Biochemist: The target is a UspA domain-containing protein from Exiguobacterium, possibly just one domain of it, and the binder is a nanobody.

Target sequence: MGKVFLAADGSAHSKRALEKAIQLAKASDASIDIVHVVSAKESKEAALNSTGKIDLETKRQQMLQPLFDQIVAAGLEYEYIELRGEPDIELVKYANHQPYEYVVVGSRGLNTFQEFVLGSVSHKLAKRALAPVIIVK

Starting nanobody: QLQLVESGGGLVQAGGSMRLSCAASGFTDYSVIGWHRQAPGKQRELVAKIFLTVAFYDDSVKGRFTISRDNTKNTVYLQMNSLKVEDTAVYYCAADDIASESEDDYWGQGTQVTVSS

Co-folded model of the target and the binder:
């Protein structure tokens, strides 16, 4: 059984990226790894303040829970992977730690002038991931 | 100084084997290093790439080619078995460091592989 990698941050682009990941996972008879990166600064601050750490984790769960629910509703298996570090680096390292069928990522969205902008994460994954990369607008 | 130097190309009979080497000076363990090839009149195409010990192969070479990396020698190898005439091309080594803020790709000069029937 293969795996599809999804980079997730709870944005509208992550939701559309999930829709594509579900389509690919069904076609490939694959499960989905949902991968989210918590910044090193955020991780350090949470470790120094246990109440702050719990609150940040709860907010992440609330942000990502709709994505998990959608995968379950689609009848697919998934794993949630939480990494710590710089998203640009950690997502590529994880996307390359095993052979994924696809790497799916949303674009950063629109800038102040409502122009499409490719974010640093999607750019780095497109360039550096070993697997085929699907960037969803 | 970042540098890629290919070696090991040459003439080989169909069904034979050959190993290409790419000396990758100045690149860290956090580099994606790969092989591309360009046959006459065709666009350059990916053959294989490696990050640490994980490899990706184009479907045309799966099961016949193996990419590997020896960090003690800063060298990436492409072992090519069961060679076919259609594998004839100039083979290029390329690298990109995922931790670098620079997004420049580095390319070697290429080495010719010719597979005769």
């Amino acid at each position: 059984m293969g795996k599809v990698f999804l980079a997730a941050d709870g944005s509208a682009h992550s939701k559309r990226a999930l829709e594509k990941a579900i389509q690919l996972a069904k076609a490939s008879d694959a499960s989905i790894d949902i991968v989210h990166v918590v910044s090193a600064k955020e991780s350090k601050e949470a470790a120094l303040n246990s109440t702050g750490k719990i609150d940040l984790e709860t907010k992440r769960q609330q942000m990502l829970q709709p994505l998990f629910d959608q995968i379950v509703a689609a009848g697919l298996e998934y794993e949630y992977i939480e990494l710590r570090g710089e998203p640009d680096i950690e997502l590529v390292k994880y996307a390359n730690h095993q052979p994924y069928e696809y790497v799916v990522v949303g674009s950063r969205g629109l800038n102040t002038f409502q122009e499409f902008v490719l974010g640093s994460v999607s750019h780095k994954l497109a360039k550096r991931a070993l697997a085929p990369v699907i960037i969803v607008k | 100084q970042l540098q890629l130097v290919e070696s090991g190309g040459g003439l080989v009979q169909a069904g034979g084997s050959m190993r290409l080497s790419c000396a990758a000076s100045g690149f860290t363990d956090y580099s994606v290093i790969g092989w591309h090839r360009q046959a006459p009149g065709k666009q350059r195409e990916l053959v294989a790439k490696i990050f640490l010990t994980v490899a990706f192969y184009d479907d045309s070479v799966k099961g016949r080619f193996t990419i590997s990396r020896d960090n003690t020698k800063n060298t990436v190898y492409l072992q090519m078995n069961s060679l076919k005439v259609e594998d004839t091309a100039v083979y290029y080594c390329a690298a990109d460091d995922i931790a670098s803020e620079s997004e420049d790709d580095y390319w070697g000069q290429g080495t010719q592989v010719t597979v005769s029937s």

Which site are we discussing?

Structural biologist: A largely helical surface with adjoining loops, spanning parts of target Ile89 to Pro99 and His123 to Leu130. Numbering is sequential along each chain, with no antibody scheme. All structures and binding effects here are computed rather than measured, and may be mistaken.

Biochemist: The starting nanobody is our incumbent, the best design so far, and it has no reliable pose from which to read contacts. True or false: p.Ser100Tyr, in its CDR3 loop, would favor binding.

Structural biologist: False; it is predicted to disfavor binding. The variant also lacks a reliable pose, so no contacts explain the cost of the larger side chain.

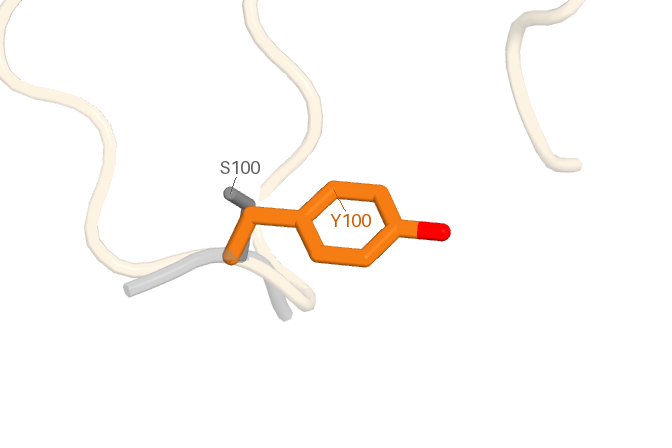
The binder's p.Ser100Tyr substitution, with the old side chain gray and the new one orange; target residues, blue in these close-ups, are too distant to appear here. Only one of the repeated predictions is pictured each time, with dashes for its possible hydrogen bonds; the text follows the consensus of the predictions, so the two can differ.

Biochemist: In CDR2, binder Lys49 likewise has no assignable partners. Any binding penalty from p.Lys49Tyr?

Structural biologist: Yes, a predicted penalty. A phenol replaces the positive charge, but the docking remains too uncertain to say why that hurts.

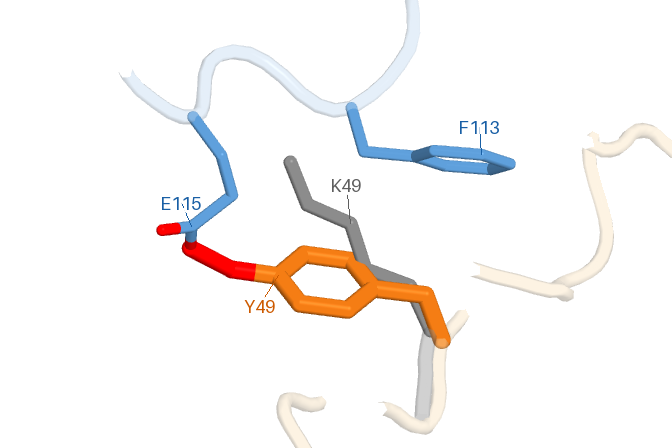
The p.Lys49Tyr substitution with target Phe113 and Glu115, the old binder laid onto the new pose.

Biochemist: Describe the change in predicted affinity from p.Ile98Trp, at a CDR3 position whose contacts are also unresolved.

Structural biologist: Predicted affinity falls. Tryptophan is much bulkier than isoleucine, but without a trustworthy pose I cannot blame crowding.

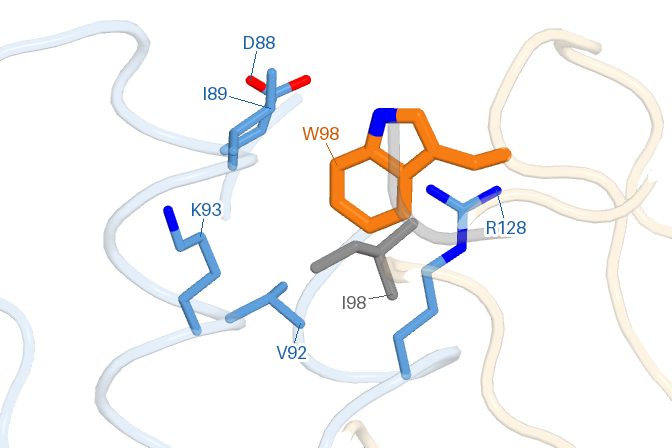
The p.Ile98Trp substitution with target Asp88, Ile89, Val92, Lys93 and Arg128.

Biochemist: Back at binder Lys49, still without known partners, would p.Lys49Trp hurt the grip on the target?

Structural biologist: Yes, it is expected to weaken binding, and the placement stays ambiguous. Neither aromatic replacement helps here, so the start remains the incumbent.

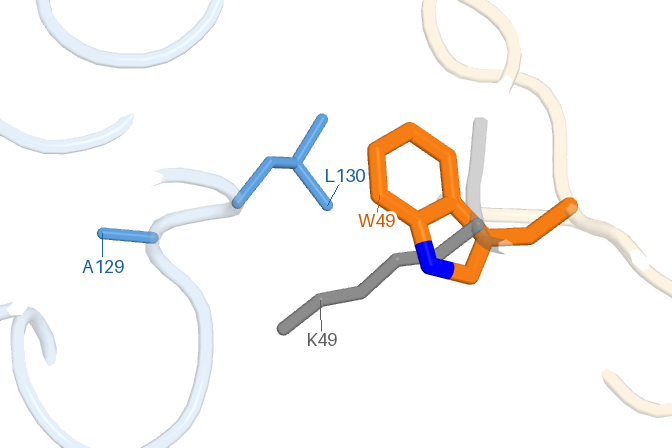
The p.Lys49Trp substitution beside target Ala129 and Leu130.

Biochemist: In CDR3, p.Glu103Asp shortens an acidic side chain that has no defined contacts. Compared with the incumbent, does binding improve?

Structural biologist: Yes, predicted binding improves greatly, and this variant becomes the incumbent. A credible pose emerges, in which binder Asp103 hydrogen-bonds to and rests against target His123, forms a salt bridge with Lys124, and makes a backbone hydrogen bond with Lys127. The charge is unchanged, so the likely benefit is geometric: one fewer methylene may place the carboxylate where this basic patch can hold it.

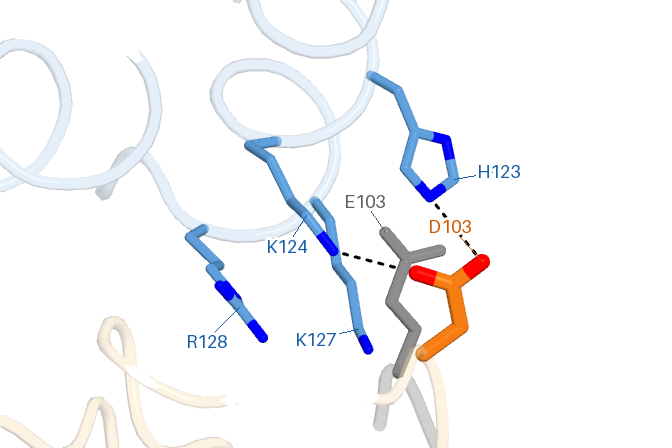
The p.Glu103Asp substitution among target His123, Lys124, Lys127 and Arg128.

Biochemist: In that pose, CDR3's Asp105 forms a salt bridge with target Lys127. True or false: p.Asp105Ser would favor binding.

Structural biologist: False; predicted binding is about the same, and the incumbent stays. Serine only grazes target Lys127, suggesting that this bridge adds little, perhaps because the lysine has other binder partners.

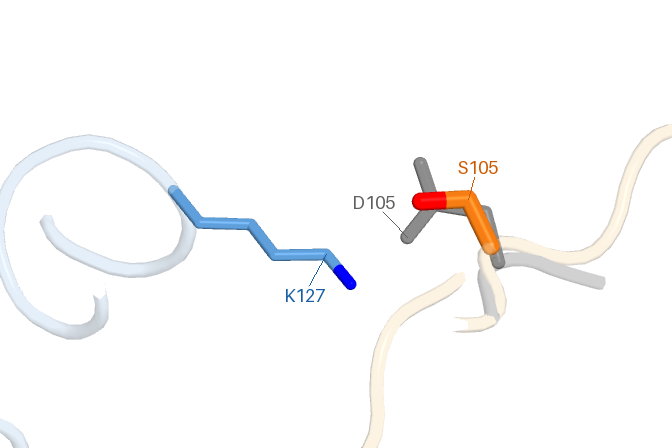
The p.Asp105Ser substitution beside target Lys127.

Biochemist: CDR2's Phe56 lies against target Leu130, Ala131 and Pro132. Any binding penalty from p.Phe56Leu?

Structural biologist: Yes, a large predicted penalty, and the pose becomes unreliable. Leucine is still hydrophobic, so this nonpolar stretch may need the reach and flat face of the ring.

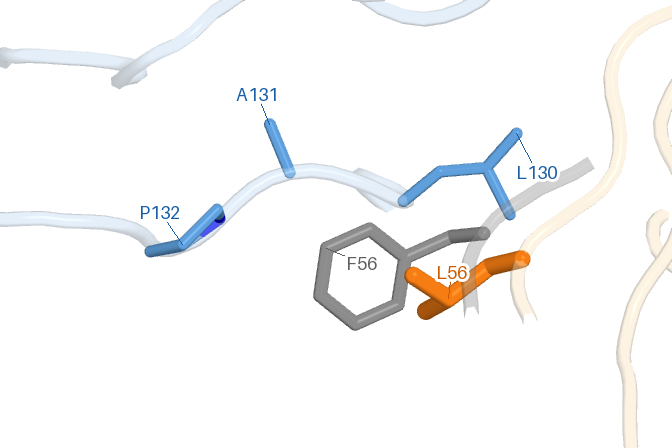
The p.Phe56Leu substitution with target Leu130, Ala131 and Pro132.

Biochemist: Binder Ile98 now nestles against target Val92, Lys93 and Arg128, with a backbone hydrogen bond to that arginine. Describe the change in predicted affinity from p.Ile98Asp.

Structural biologist: Predicted affinity falls steeply, leaving no dependable pose. An acid might seem to suit basic neighbors, but lysine and arginine also have hydrocarbon stems. Together with the valine, these probably form a greasy surface where burying a carboxylate is costly.

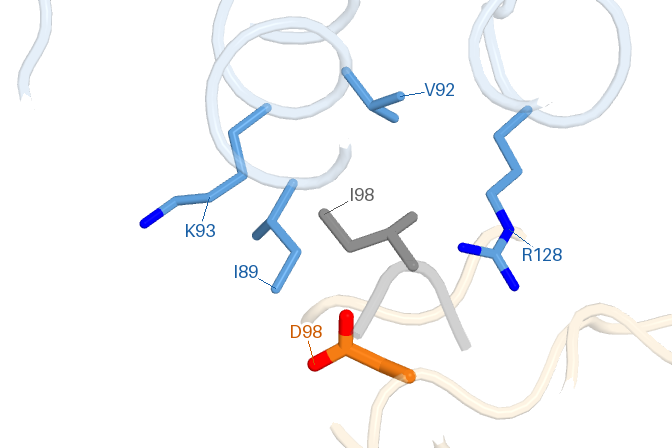
The p.Ile98Asp variant laid onto the earlier design's pose, with target Ile89, Val92, Lys93 and Arg128.

Biochemist: CDR3's Ser102 makes a backbone hydrogen bond with target Arg128. Would p.Ser102Tyr hurt the grip?

Structural biologist: Yes, modelled binding weakens. The backbone bond survives and the ring gains no partner, so the contacts leave the decline unexplained.

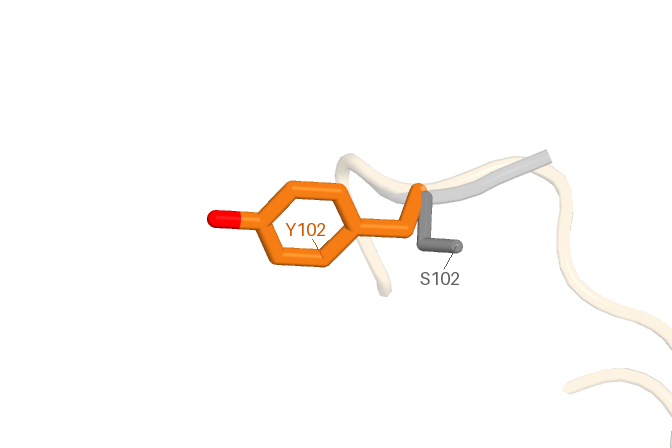
The p.Ser102Tyr substitution, with no target residue near enough to draw.

Biochemist: CDR1's Val32 only brushes target Asn96, Arg128 and Leu130. Compared with the incumbent, does p.Val32Ile improve binding?

Structural biologist: Yes, predicted binding improves, and the substitution is carried forward. Binder Ile32 settles against target Arg128, plausibly because its extra carbon fills a gap. That apparently outweighs two losses: binder Lys49's hydrogen bond to the backbone of target Ala129, and binder Phe56's contact with target Pro132.

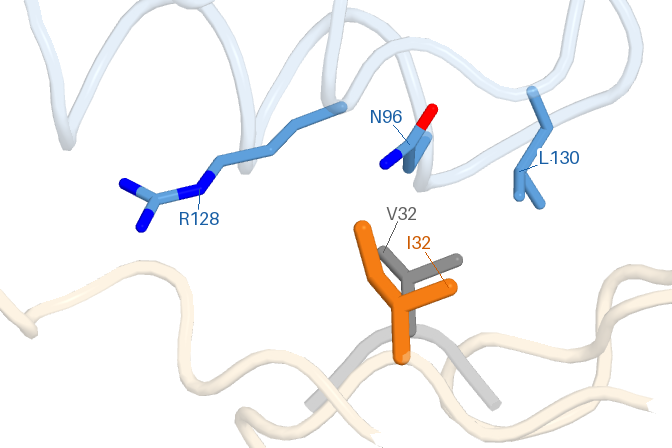
The p.Val32Ile substitution with target Asn96, Arg128 and Leu130.

Biochemist: Binder Ile98 still contacts target Val92, Lys93 and Arg128 and keeps its backbone bond. True or false: p.Ile98Leu would favor binding.

Structural biologist: False; it strongly disfavors binding in the prediction. Leucine retains target Val92 and Arg128, including the backbone bond, but loses Lys93. Binder Ser102 also loses its backbone bond to target Arg128. I infer that shape matters as well as hydrophobicity, since moving the side chain's branch may unsettle the loop.

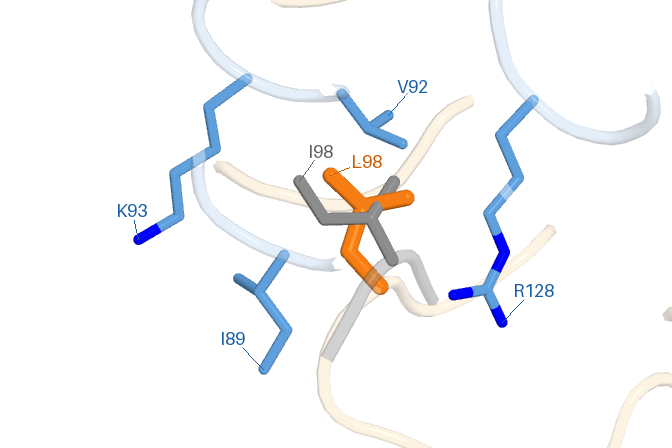
The p.Ile98Leu substitution among target Ile89, Val92, Lys93 and Arg128.

Biochemist: CDR3's Asp96 forms salt bridges with target Lys127 and Arg128, and also leans on that arginine. Any binding penalty from p.Asp96Glu?

Structural biologist: Yes, a computed penalty. Glutamate keeps both bridges but loses the close fit against target Arg128. The shorter acid probably pairs the charges more snugly, with less flexibility to give up.

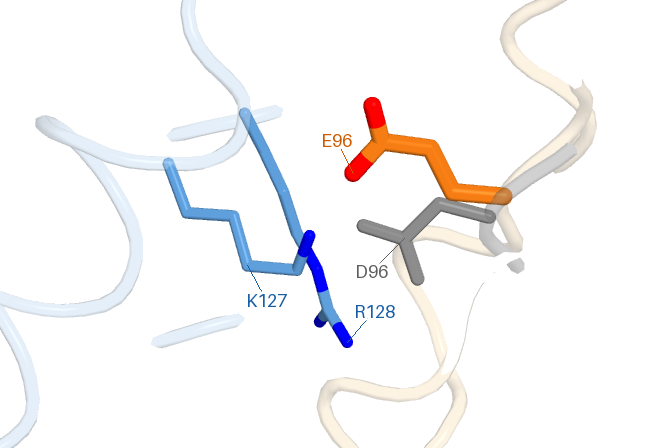
The p.Asp96Glu substitution beside target Lys127 and Arg128.

Biochemist: CDR3's Ala99 scarcely reaches target Ile89. Describe the change in predicted affinity from p.Ala99Arg.

Structural biologist: Predicted affinity rises, making this variant the incumbent. Binder Arg99 lies against target Ile89, although binder Tyr30 loses its packing with target Lys93. No salt bridge appears for the arginine, so the gain probably comes from its long stem covering a nonpolar residue.

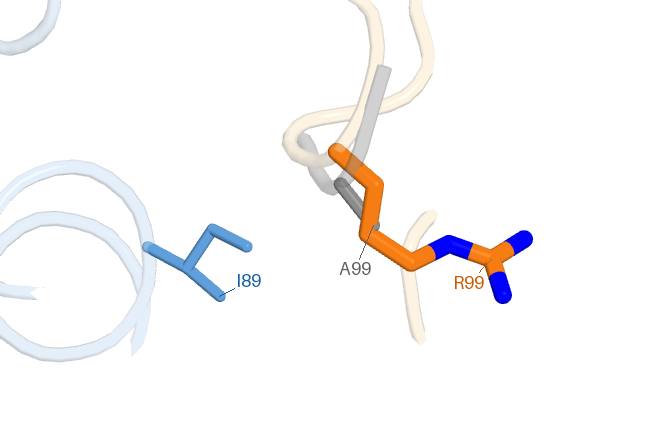
The p.Ala99Arg substitution beside target Ile89.

Biochemist: In this incumbent, binder Ser100 makes a backbone hydrogen bond with target Arg128. Would p.Ser100Tyr hurt the grip in this setting?

Structural biologist: Yes, it is predicted to weaken binding. The backbone bond persists, but binder Arg99 comes away from target Ile89. Binder Glu101 gains a salt bridge with target Lys124 while approaching the like charge of target Asp88. Tyrosine also fares worse in the starting design, so its bulk may distort this loop in both settings.

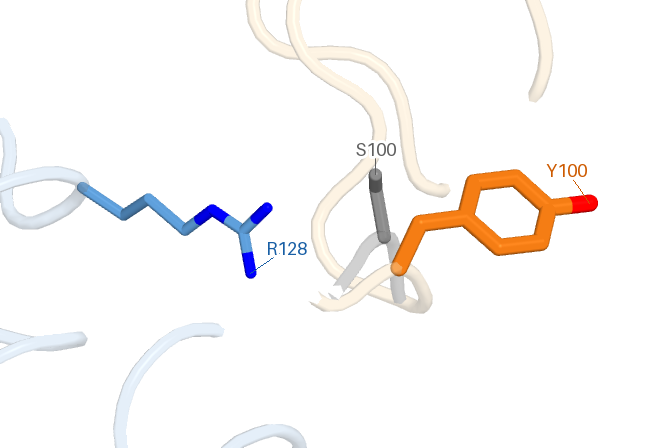
The p.Ser100Tyr substitution beside target Arg128.

Biochemist: Binder Asp96 still pairs with target Lys127 and Arg128. Compared with the incumbent, does p.Asp96Lys improve binding?

Structural biologist: No, predicted binding declines sharply, and the nanobody can no longer be placed with confidence. Reversing the charge presumably turns two attractions into repulsions. Taken with the glutamate variant, this suggests that both negative charge and short length matter.

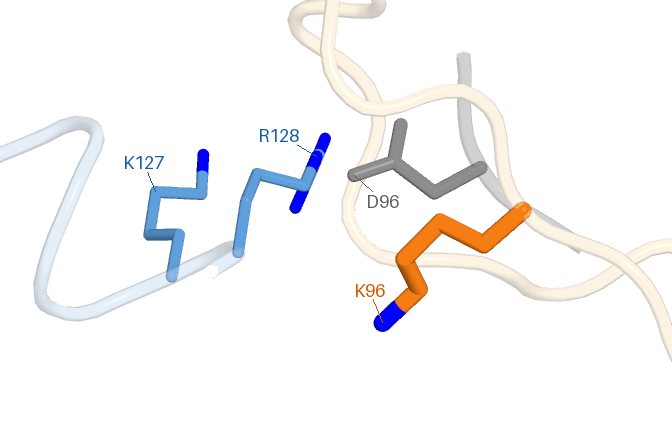
The p.Asp96Lys substitution with target Lys127 and Arg128.

Biochemist: Binder Ile98 now touches target Ile89 as well as Val92, Lys93 and Arg128, with its backbone bond intact. True or false: p.Ile98Asp would favor binding here.

Structural biologist: False; predicted binding is far worse, and the pose is again uncertain. The improvements elsewhere do not rescue it, probably because a short, charged side chain still cannot replace the nonpolar packing.

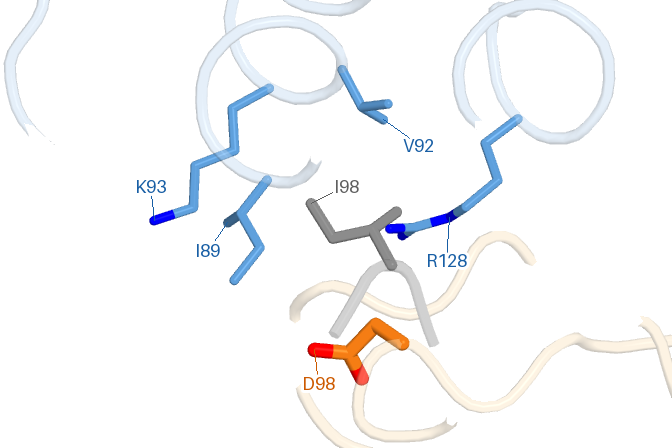
The p.Ile98Asp variant overlaid on the earlier design's pose, with target Ile89, Val92, Lys93 and Arg128.

Biochemist: Which design ranks best overall?

Structural biologist: The incumbent carrying p.Val32Ile, p.Ala99Arg and p.Glu103Asp. Its predicted binding is far better than the start's, and its interface is modelled with confidence.

Its sequence is: QLQLVESGGGLVQAGGSMRLSCAASGFTDYSIIGWHRQAPGKQRELVAKIFLTVAFYDDSVKGRFTISRDNTKNTVYLQMNSLKVEDTAVYYCAADDIRSESDDDYWGQGTQVTVSS

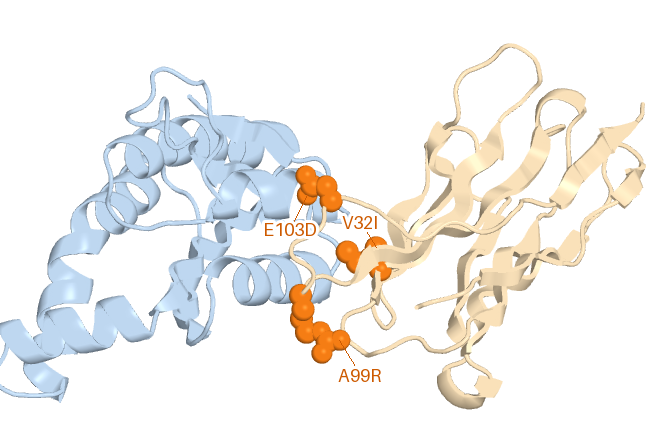
The whole final complex, with the target pale blue, the binder pale orange and the side chains that differ from the start as orange spheres.

Biochemist: What does this target want from a binder?

Structural biologist: The predictions favor a CDR3 fitted closely around target Lys127 and Arg128, with short acids at binder positions 96 and 103. In the final model, binder Asp96 pairs with both basic residues, while binder Asp103 hydrogen-bonds to target His123 and makes a backbone bond with Lys127. Binder Asp97, Ile98, Ser100 and Ser102 all make backbone hydrogen bonds with target Arg128. The salt bridge from binder Asp105 appears dispensable.

They also favor well-shaped packing from the binder: isoleucine at 98 against target Ile89, Val92, Lys93 and Arg128, isoleucine at 32 against target Arg128, and arginine at 99 reaching target Ile89. In CDR2, phenylalanine is preferred at 56, where it joins binder Lys49, Phe51 and Val54 around target Leu130, though no variant probes positions 51 or 54.

The predictions argue against longer acids at binder positions 96 and 103, lysine at 96, and aspartate, leucine or tryptophan at 98. They also disfavor leucine at 56, tyrosine at 100 or 102, and tyrosine or tryptophan at 49. The evidence on position 49 and on tryptophan at 98 comes only from designs with uncertain poses. On this surface, even a substitution that preserves charge or hydrophobicity can change predicted binding greatly, so length and branching deserve as much attention as chemical class.